Interviewer: The target is the DUF6504 domain-containing protein from a Bacillota bacterium.

Target sequence: MVEKIDEPVDVMAAFFGGRLVPRLFKWHGRRYAVKEVTSMWTDLEGQFRRYFYAVTTDAPNLYELVFSTKDLRWLLIKIYFD

Starting minibinder: EVVKFDKEEVRALIEEAAKGRIKEVFVVLEESSDLKDKEKKEIIEKMNKKPRDKDVIFIFIPKDDDKEFLRESIKVAKEIIKEAKKQ

The predicted pose of the binder on its target:
């Protein structure tokens, strides 16, 4: 089951070893620790690349995040429920 | 509400990064600042223009007034630096 969210989220991320990786995010008052990035892909929004991440956390669902290089903002775009 | 960071801890993170093969740690703090926004844009320019320098760490801590989220973010940042230092 998939729910479309499309909401701003606060994300702690690190650029190390040539990759930008989300490590922690907060949504609706709950903090999520990223365990694994299971998929990563990109597209272009105008001249600016966006980075997409499907992540597992300390919660049971899969979360899909996007980072926009245009404004340095993160969105939670989808949640995959069991 | 204003969240106080331990400035000594932040400086220690920067100093530890400078000791090894890692040239710099760039910590983007939550506090609003035109200077901090300019630094974010500079990172984007580096990412878009050249192959990334594997000796450089940038740590992005979002603008958020949640003290626990900031504390957890700093803790994770310290872990990243410690892991990199072992290399």
């Amino acid at each position: 089951m998939v729910e479309k969210i499309d909401e701003p989220v606060d994300v702690m991320a690190a650029f190390f070893g040539g990759r930008l990786v989300p490590r922690l995010f907060k949504w609706h008052g709950r903090r999520y620790a990223v365990k694994e990035v299971t998929s990563m892909w990109t597209d272009l929004e105008g001249q600016f690349r966006r980075y997409f991440y499907a992540v597992t956390t300390d919660a049971p669902n899969l979360y899909e995040l996007v980072f926009s290089t245009k404004d340095l903002r993160w969105l939670l775009i989808k949640i995959y429920f069991d | 509400e204003v969240v106080k960071f331990d400035k000594e801890e932040v400086r220690a993170l920067i100093e530890e990064a400078a000791k090894g093969r890692i040239k710099e740690v760039f910590v983007v703090l939550e506090e609003s600042s035109d200077l901090k926004d300019k630094e974010k844009k500079e990172i984007i320019e580096k990412m878009n223009k050249k192959p990334r320098d594997k000796d450089v760490i940038f740590i992005f801590i979002p603008k958020d007034d949640d003290k626990e989220f900031l504390r957890e973010s700093i803790k994770v940042a310290k872990e990243i630096i410690k892991e990199a230092k072992k290399q």

Designer: All structures and binding effects discussed here are computed, and none is measured.

Interviewer: The first round makes the binder replacement Ser32→Pro. What happens?

Designer: The modelled interaction gets stronger, and this becomes the baseline. The loop serine has no steady partner, whereas proline rests against the target's Leu72 and Arg73. Its ring probably adds nonpolar surface and stiffens the loop. Binder residues Ile43, Glu68 and Val76 also gain contacts, with the target's Leu72, Arg31 and Leu24 respectively.

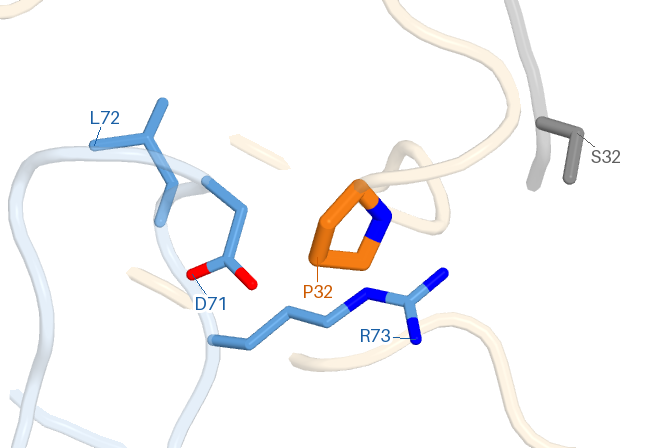
Ser32→Pro near target Asp71, Leu72 and Arg73, with the old side chain gray, the new one orange and target residues blue. Here and below, any dashes link polar atoms that lie close in one sampled model; the text follows the consensus of the predictions, so the two can differ.

Interviewer: What about Ser73→Asp?

Designer: The predicted effect is strongly negative, so the baseline stays. This serine in helix 3 lies against the target's Met12, and with aspartate the binder has no reliable placement. A charge beside methionine may be hard to accommodate in this version of the binder.

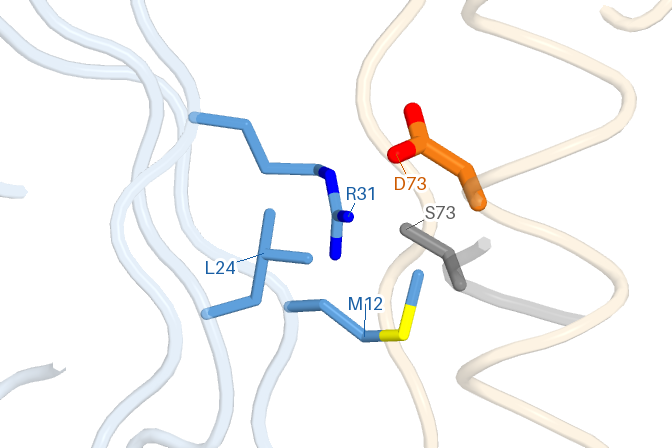
Ser73→Asp with target Met12, Leu24 and Arg31.

Interviewer: And Arg52→Gly?

Designer: The modelled interaction is essentially unchanged, and arginine stays. Either residue only grazes the target's Gly17 and Gly18, suggesting that this loop side chain contributes little.

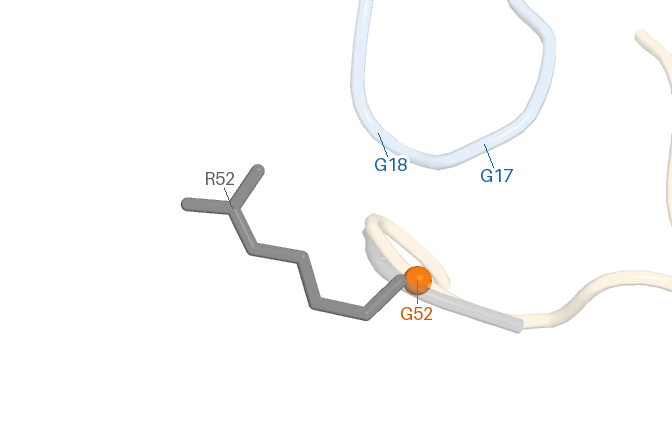
Arg52→Gly beside target Gly17 and Gly18.

Interviewer: How does Pro51→Tyr + Asp64→Gln + Phe69→Met + Ala84→Arg fare?

Designer: The modelled interaction gets much weaker, and the pose becomes uncertain. In the baseline, Pro51 forms a backbone hydrogen bond with target Gly18, Asp64 a salt bridge with Lys26, and Ala84 touches Phe16. Phe69 lies against the target's Asp10, Leu24, Phe25, Lys26 and Arg31. Losing the charge or the ring could matter, but no replacement is isolated.

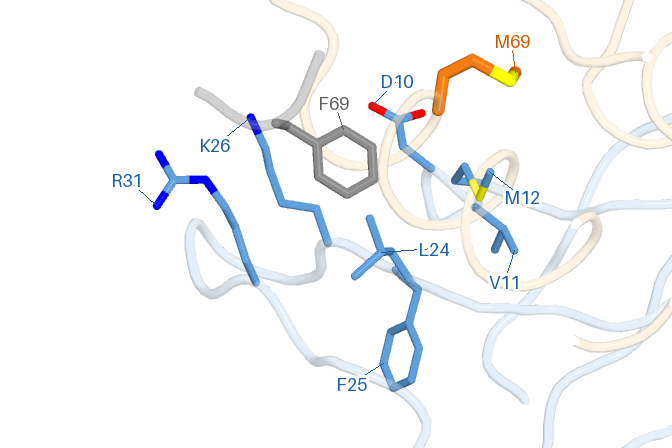
Phe69→Met on the earlier pose, with target Asp10, Leu24, Phe25, Lys26 and Arg31.

Interviewer: Next is Pro51→Gly + Ile59→Leu + Leu70→Asp.

Designer: Strongly negative in the prediction, with no dependable pose. Ile59, in strand 2, only brushes the target's Met12, Ala13 and Ala14, and Leu70 has no steady partner. Glycine might loosen the loop that hydrogen-bonds to target Gly18, though the contacts do not settle the cause.

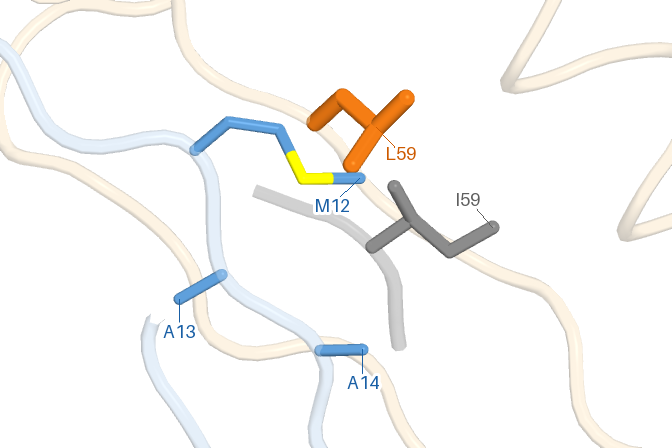
Ile59→Leu on the earlier pose, beside target Met12, Ala13 and Ala14.

Interviewer: What comes of Glu30→Ser + Glu31→Asn + Ser73→Asp?

Designer: A much weaker modelled interaction, and an unresolved placement. Neither loop glutamate has a lasting target contact. Since Asp73, next to target Met12, has a similar effect alone on this baseline, it may account for the drop.

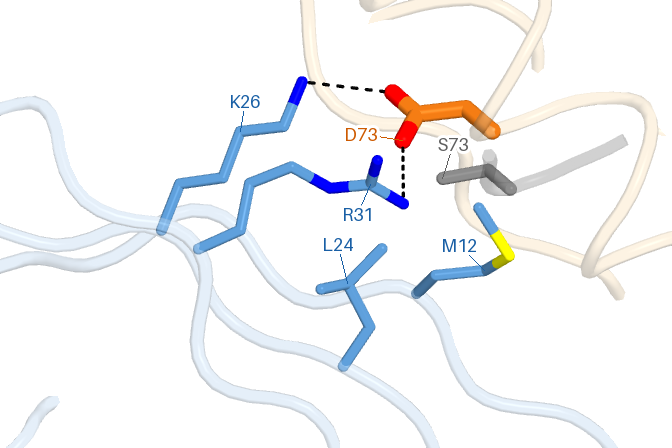
Ser73→Asp with target Met12, Leu24, Lys26 and Arg31.

Interviewer: And Asp66→Glu by itself?

Designer: The predicted effect is large and negative. Asp66 sits in a loop and forms salt bridges with the target's Lys26 and Arg31. Glutamate keeps the charge but adds a methylene group, and no convincing pose emerges. The loop seems sensitive to reach and geometry as well as charge.

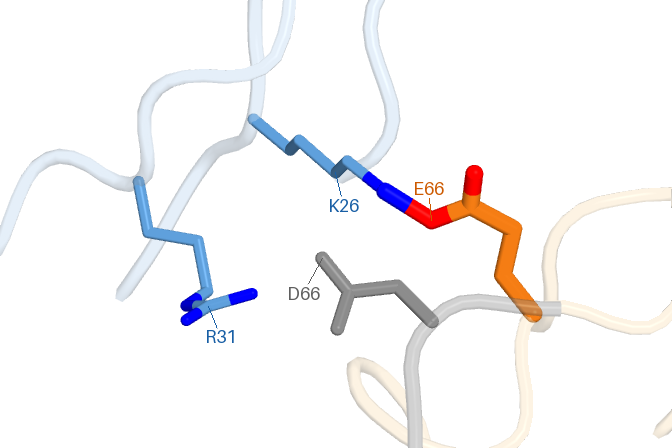
Asp66→Glu near target Lys26 and Arg31.

Interviewer: Then Arg52→Asn + Ala77→Lys + Ala84→Met?

Designer: The modelled interaction gets weaker, and the binding arrangement is unclear. Arg52 is peripheral, while in helix 3 Ala77 skims the target's Met12 and Ala84 meets Phe16. Long side chains might crowd that helix face, but their separate effects are unknown.

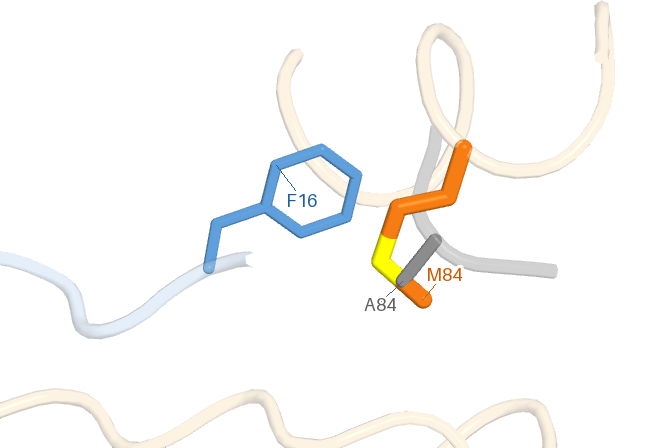
Ala84→Met beside target Phe16.

Interviewer: What does Arg52→Asn + Ile57→Leu + Leu70→Asn do?

Designer: Its predicted effect is positive, and all three enter the baseline. Leu57, in strand 2, sits against target Phe16 as isoleucine did. Asn52 gives up a faint contact with the target's glycine loop, position 70 still has no steady partner, and binder Asp64 now touches target Asp10. Leucine may fit the aromatic ring better, but these contacts do not clearly explain the gain.

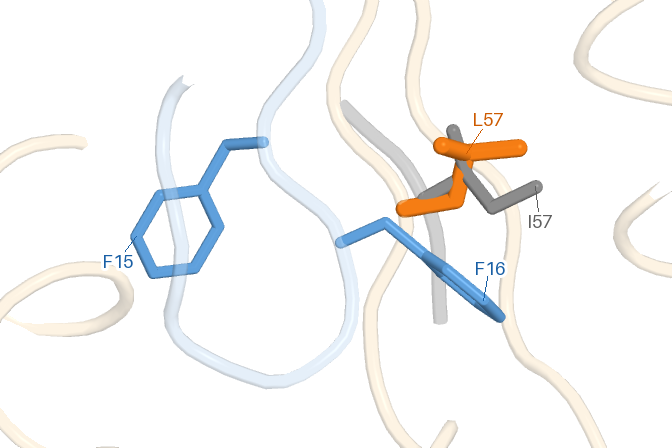
Ile57→Leu beside target Phe15 and Phe16.

Interviewer: From there, Ile80→Val?

Designer: The predicted effect is roughly neutral, so isoleucine remains. In helix 3 it reaches the target's Met12, Ala14 and Arg23. The shorter valine loses Met12, and binder Val76 loses target Leu24, so this face apparently tolerates a little less packing.

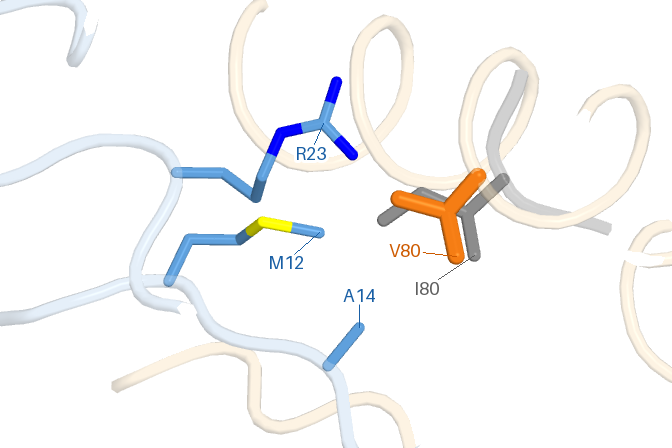
Ile80→Val with target Met12, Ala14 and Arg23.

Interviewer: And Val76→Ile?

Designer: The modelled interaction hardly changes, and valine stays. Both branched side chains nestle against the target's Met12, Arg23 and Leu24, and the extra carbon finds no new partner.

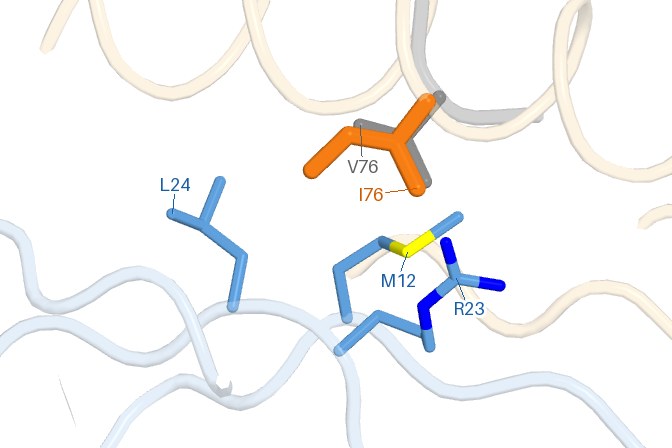
Val76→Ile with target Met12, Arg23 and Leu24.

Interviewer: How about Lys40→His + Glu68→Arg + Phe69→Leu?

Designer: The modelled interaction weakens sharply, leaving no trustworthy pose. Lys40 in helix 2 normally lies against target Leu72, and Glu68 against Arg31. Arginine at 68 could repel Arg31, and leucine lacks the broad ring that Phe69 lays across the target's Leu24 to Lys26. Any of the three could contribute.

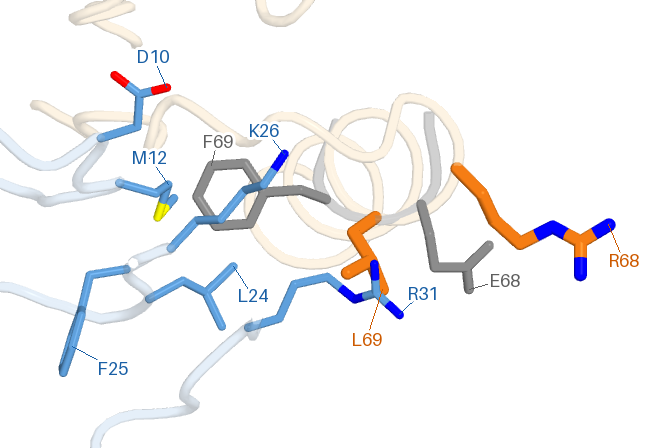
Phe69→Leu + Glu68→Arg on the earlier pose, with target Asp10, Leu24, Lys26 and Arg31.

Interviewer: What follows from Lys63→Ala + Ser73→Asp + Val76→Phe?

Designer: A strongly negative predicted effect, with the binder's position in doubt. Lys63 hardly reaches target Asp10, but Ser73 and Val76 both touch Met12. Adding a charge and a bulky ring on neighboring helical turns may overload that patch.

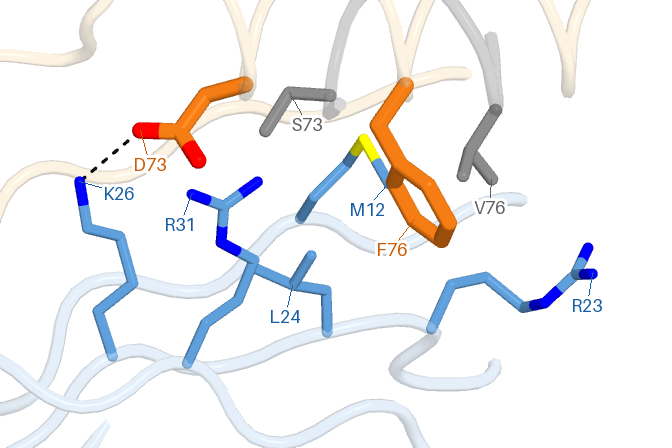
Val76→Phe + Ser73→Asp with target Met12, Arg23, Leu24, Lys26 and Arg31.

Interviewer: Now Glu68→Asp + Phe69→Asn + Ala77→Leu.

Designer: The modelled interaction is far weaker, and no pose is credible. This shortens the acid beside target Arg31, swaps the well-packed ring for a small polar group, and adds bulk near target Met12. Every variant lacking Phe69 has dropped sharply, which hints at a role for the ring, though each has other replacements too.

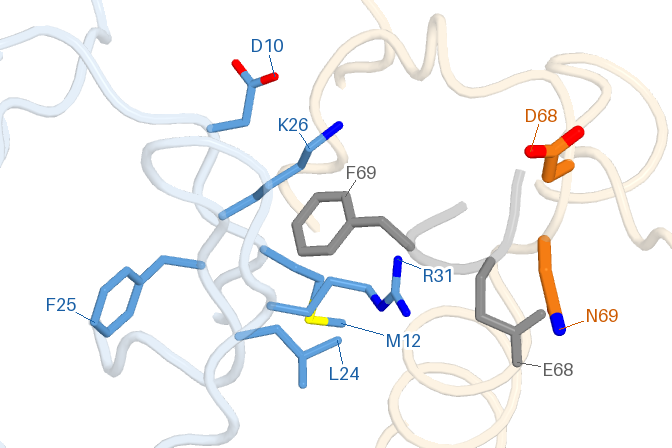
Phe69→Asn + Glu68→Asp on the earlier pose, with target Asp10, Leu24, Lys26 and Arg31.

Interviewer: And Ser33→Ile + Lys46→Arg + Phe58→Ala + Pro62→Leu?

Designer: Here the predicted effect is heavily negative, and the complex is poorly defined. Ser33 only grazes target Arg73, and Lys46 has no steady partner. Phe58, however, meets target Phe15 through both packing and a backbone hydrogen bond, while Pro62 covers Asp10, Val11 and Met12. Alanine could keep the hydrogen bond, so lost packing or a reshaped loop seems a likelier cause.

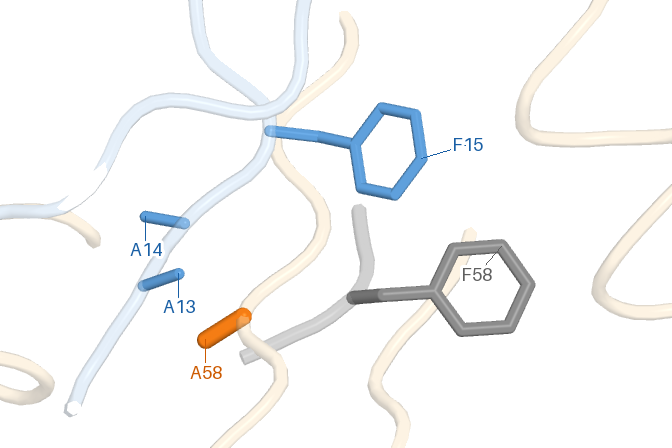
Phe58→Ala beside target Ala13, Ala14 and Phe15.

Interviewer: What about Ile44→Met + Lys46→Arg + Glu72→Lys?

Designer: The modelled interaction stays about level, and none is kept. In helix 2, Met44 retains target Thr69 but loses Leu72, and Arg46 brushes Phe15. Glu72's contact with target Leu24 gives way to a lysine near the like-charged Arg31. These changes are either minor or offset one another.

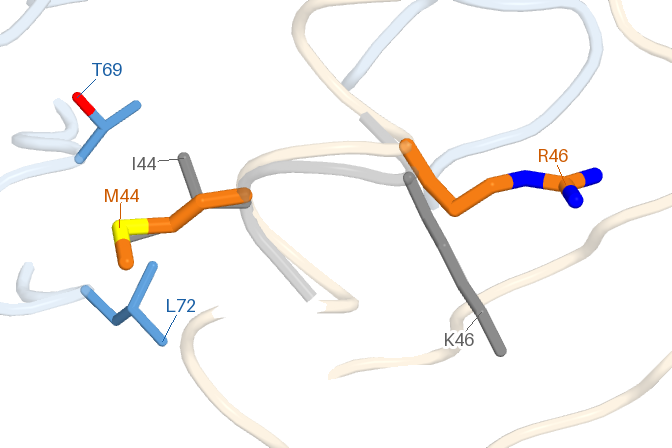
Ile44→Met + Lys46→Arg with target Thr69 and Leu72.

Interviewer: And Glu24→Val?

Designer: There is no appreciable predicted effect, so the baseline holds. Neither side chain at this strand 1 position engages the target steadily. Binder Leu29 picks up a contact with target Leu72, without evident benefit.

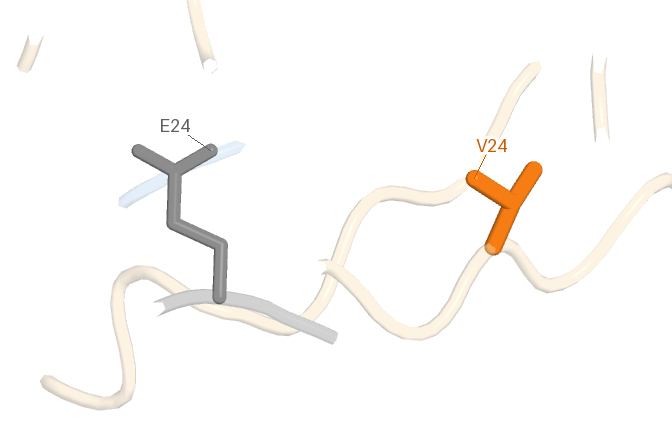
Glu24→Val, with no target residue close enough to draw.

Interviewer: What happens with Asp6→Asn + Asn52→Gly + Ser73→Asp + Ala84→Val?

Designer: The modelled interaction gets much stronger, making this the new baseline. Asp73 keeps serine's contact with target Met12 and adds salt bridges to Lys26 and Arg31. Val84 offers target Phe16 a larger nonpolar group than alanine did, Gly52 skims Gly17 and Gly18, and Asn6 has no steady partner. Binder Lys40 and Ile44 gain contacts with target Asp71 and Phe67 respectively. Binder Asp64 no longer sits near the like-charged Asp10, and it stops packing against target Lys26 while keeping that salt bridge.

The new charge pairs plausibly help, yet every earlier variant with Asp73 is predicted to bind far more weakly. Its value seems to depend on the surrounding sequence, and no single replacement can take the credit.

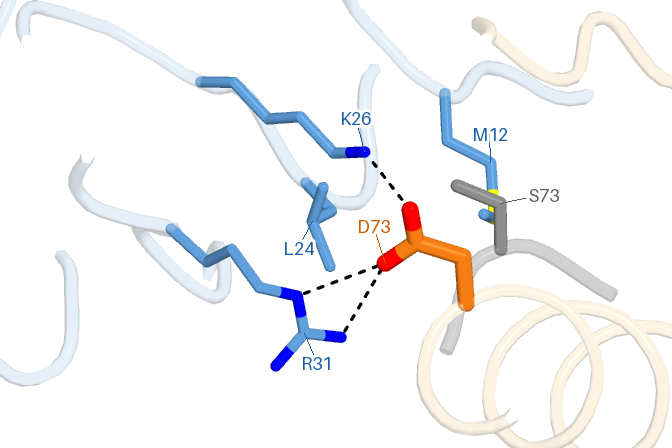
Ser73→Asp with target Met12, Leu24, Lys26 and Arg31.

Interviewer: Which design is best overall?

Designer: That one, with a confidently modelled interface and much stronger predicted binding than the start. It carries Asp6→Asn + Ser32→Pro + Arg52→Gly + Ile57→Leu + Leu70→Asn + Ser73→Asp + Ala84→Val.

Final sequence: EVVKFNKEEVRALIEEAAKGRIKEVFVVLEEPSDLKDKEKKEIIEKMNKKPGDKDVLFIFIPKDDDKEFNREDIKVAKEIIKEVKKQ

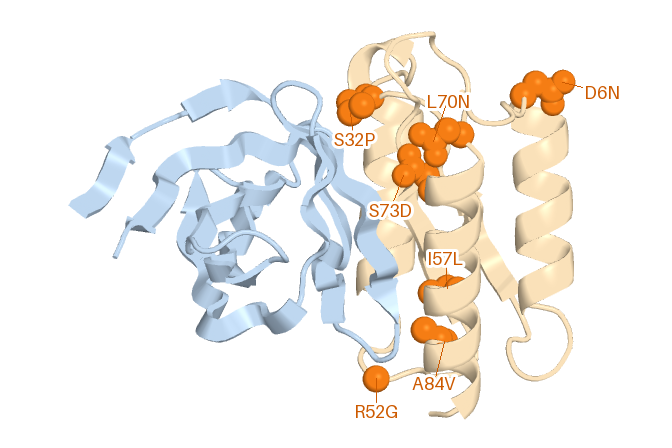
The whole final complex, with the target pale blue, the binder pale orange and side chains that differ from the start as orange spheres.

Interviewer: What does this target want from a binder?

Designer: The predictions favor a strand that pairs with the target's Ala13 and Phe15 through the backbone of binder Phe60 and Phe58, with those rings and Pro62 packed alongside. Around it, they favor modest nonpolar side chains: binder Leu57 and Val84 at target Phe16, and Val76, Ala77 and Ile80 at Met12. Target Leu72 is covered by binder Pro32, Lys40, Ile43 and Ile44, with the proline the only gain traced to a single replacement.

The target's basic residues suit well-placed acids: binder Asp64 at Lys26, Asp73 at Lys26 and Arg31, and Glu83 at Arg23. Asp73 is favored only in the final combination.

The predictions argue against lengthening binder Asp66. Less firmly, because the replacements come in groups, they argue against removing the rings at 58 and 69, replacing Pro51 or Pro62, or putting large side chains at 76 and 77. Asp66 and Phe69 are not among the final design's steady contacts, so those two cautions rest on the earlier baselines.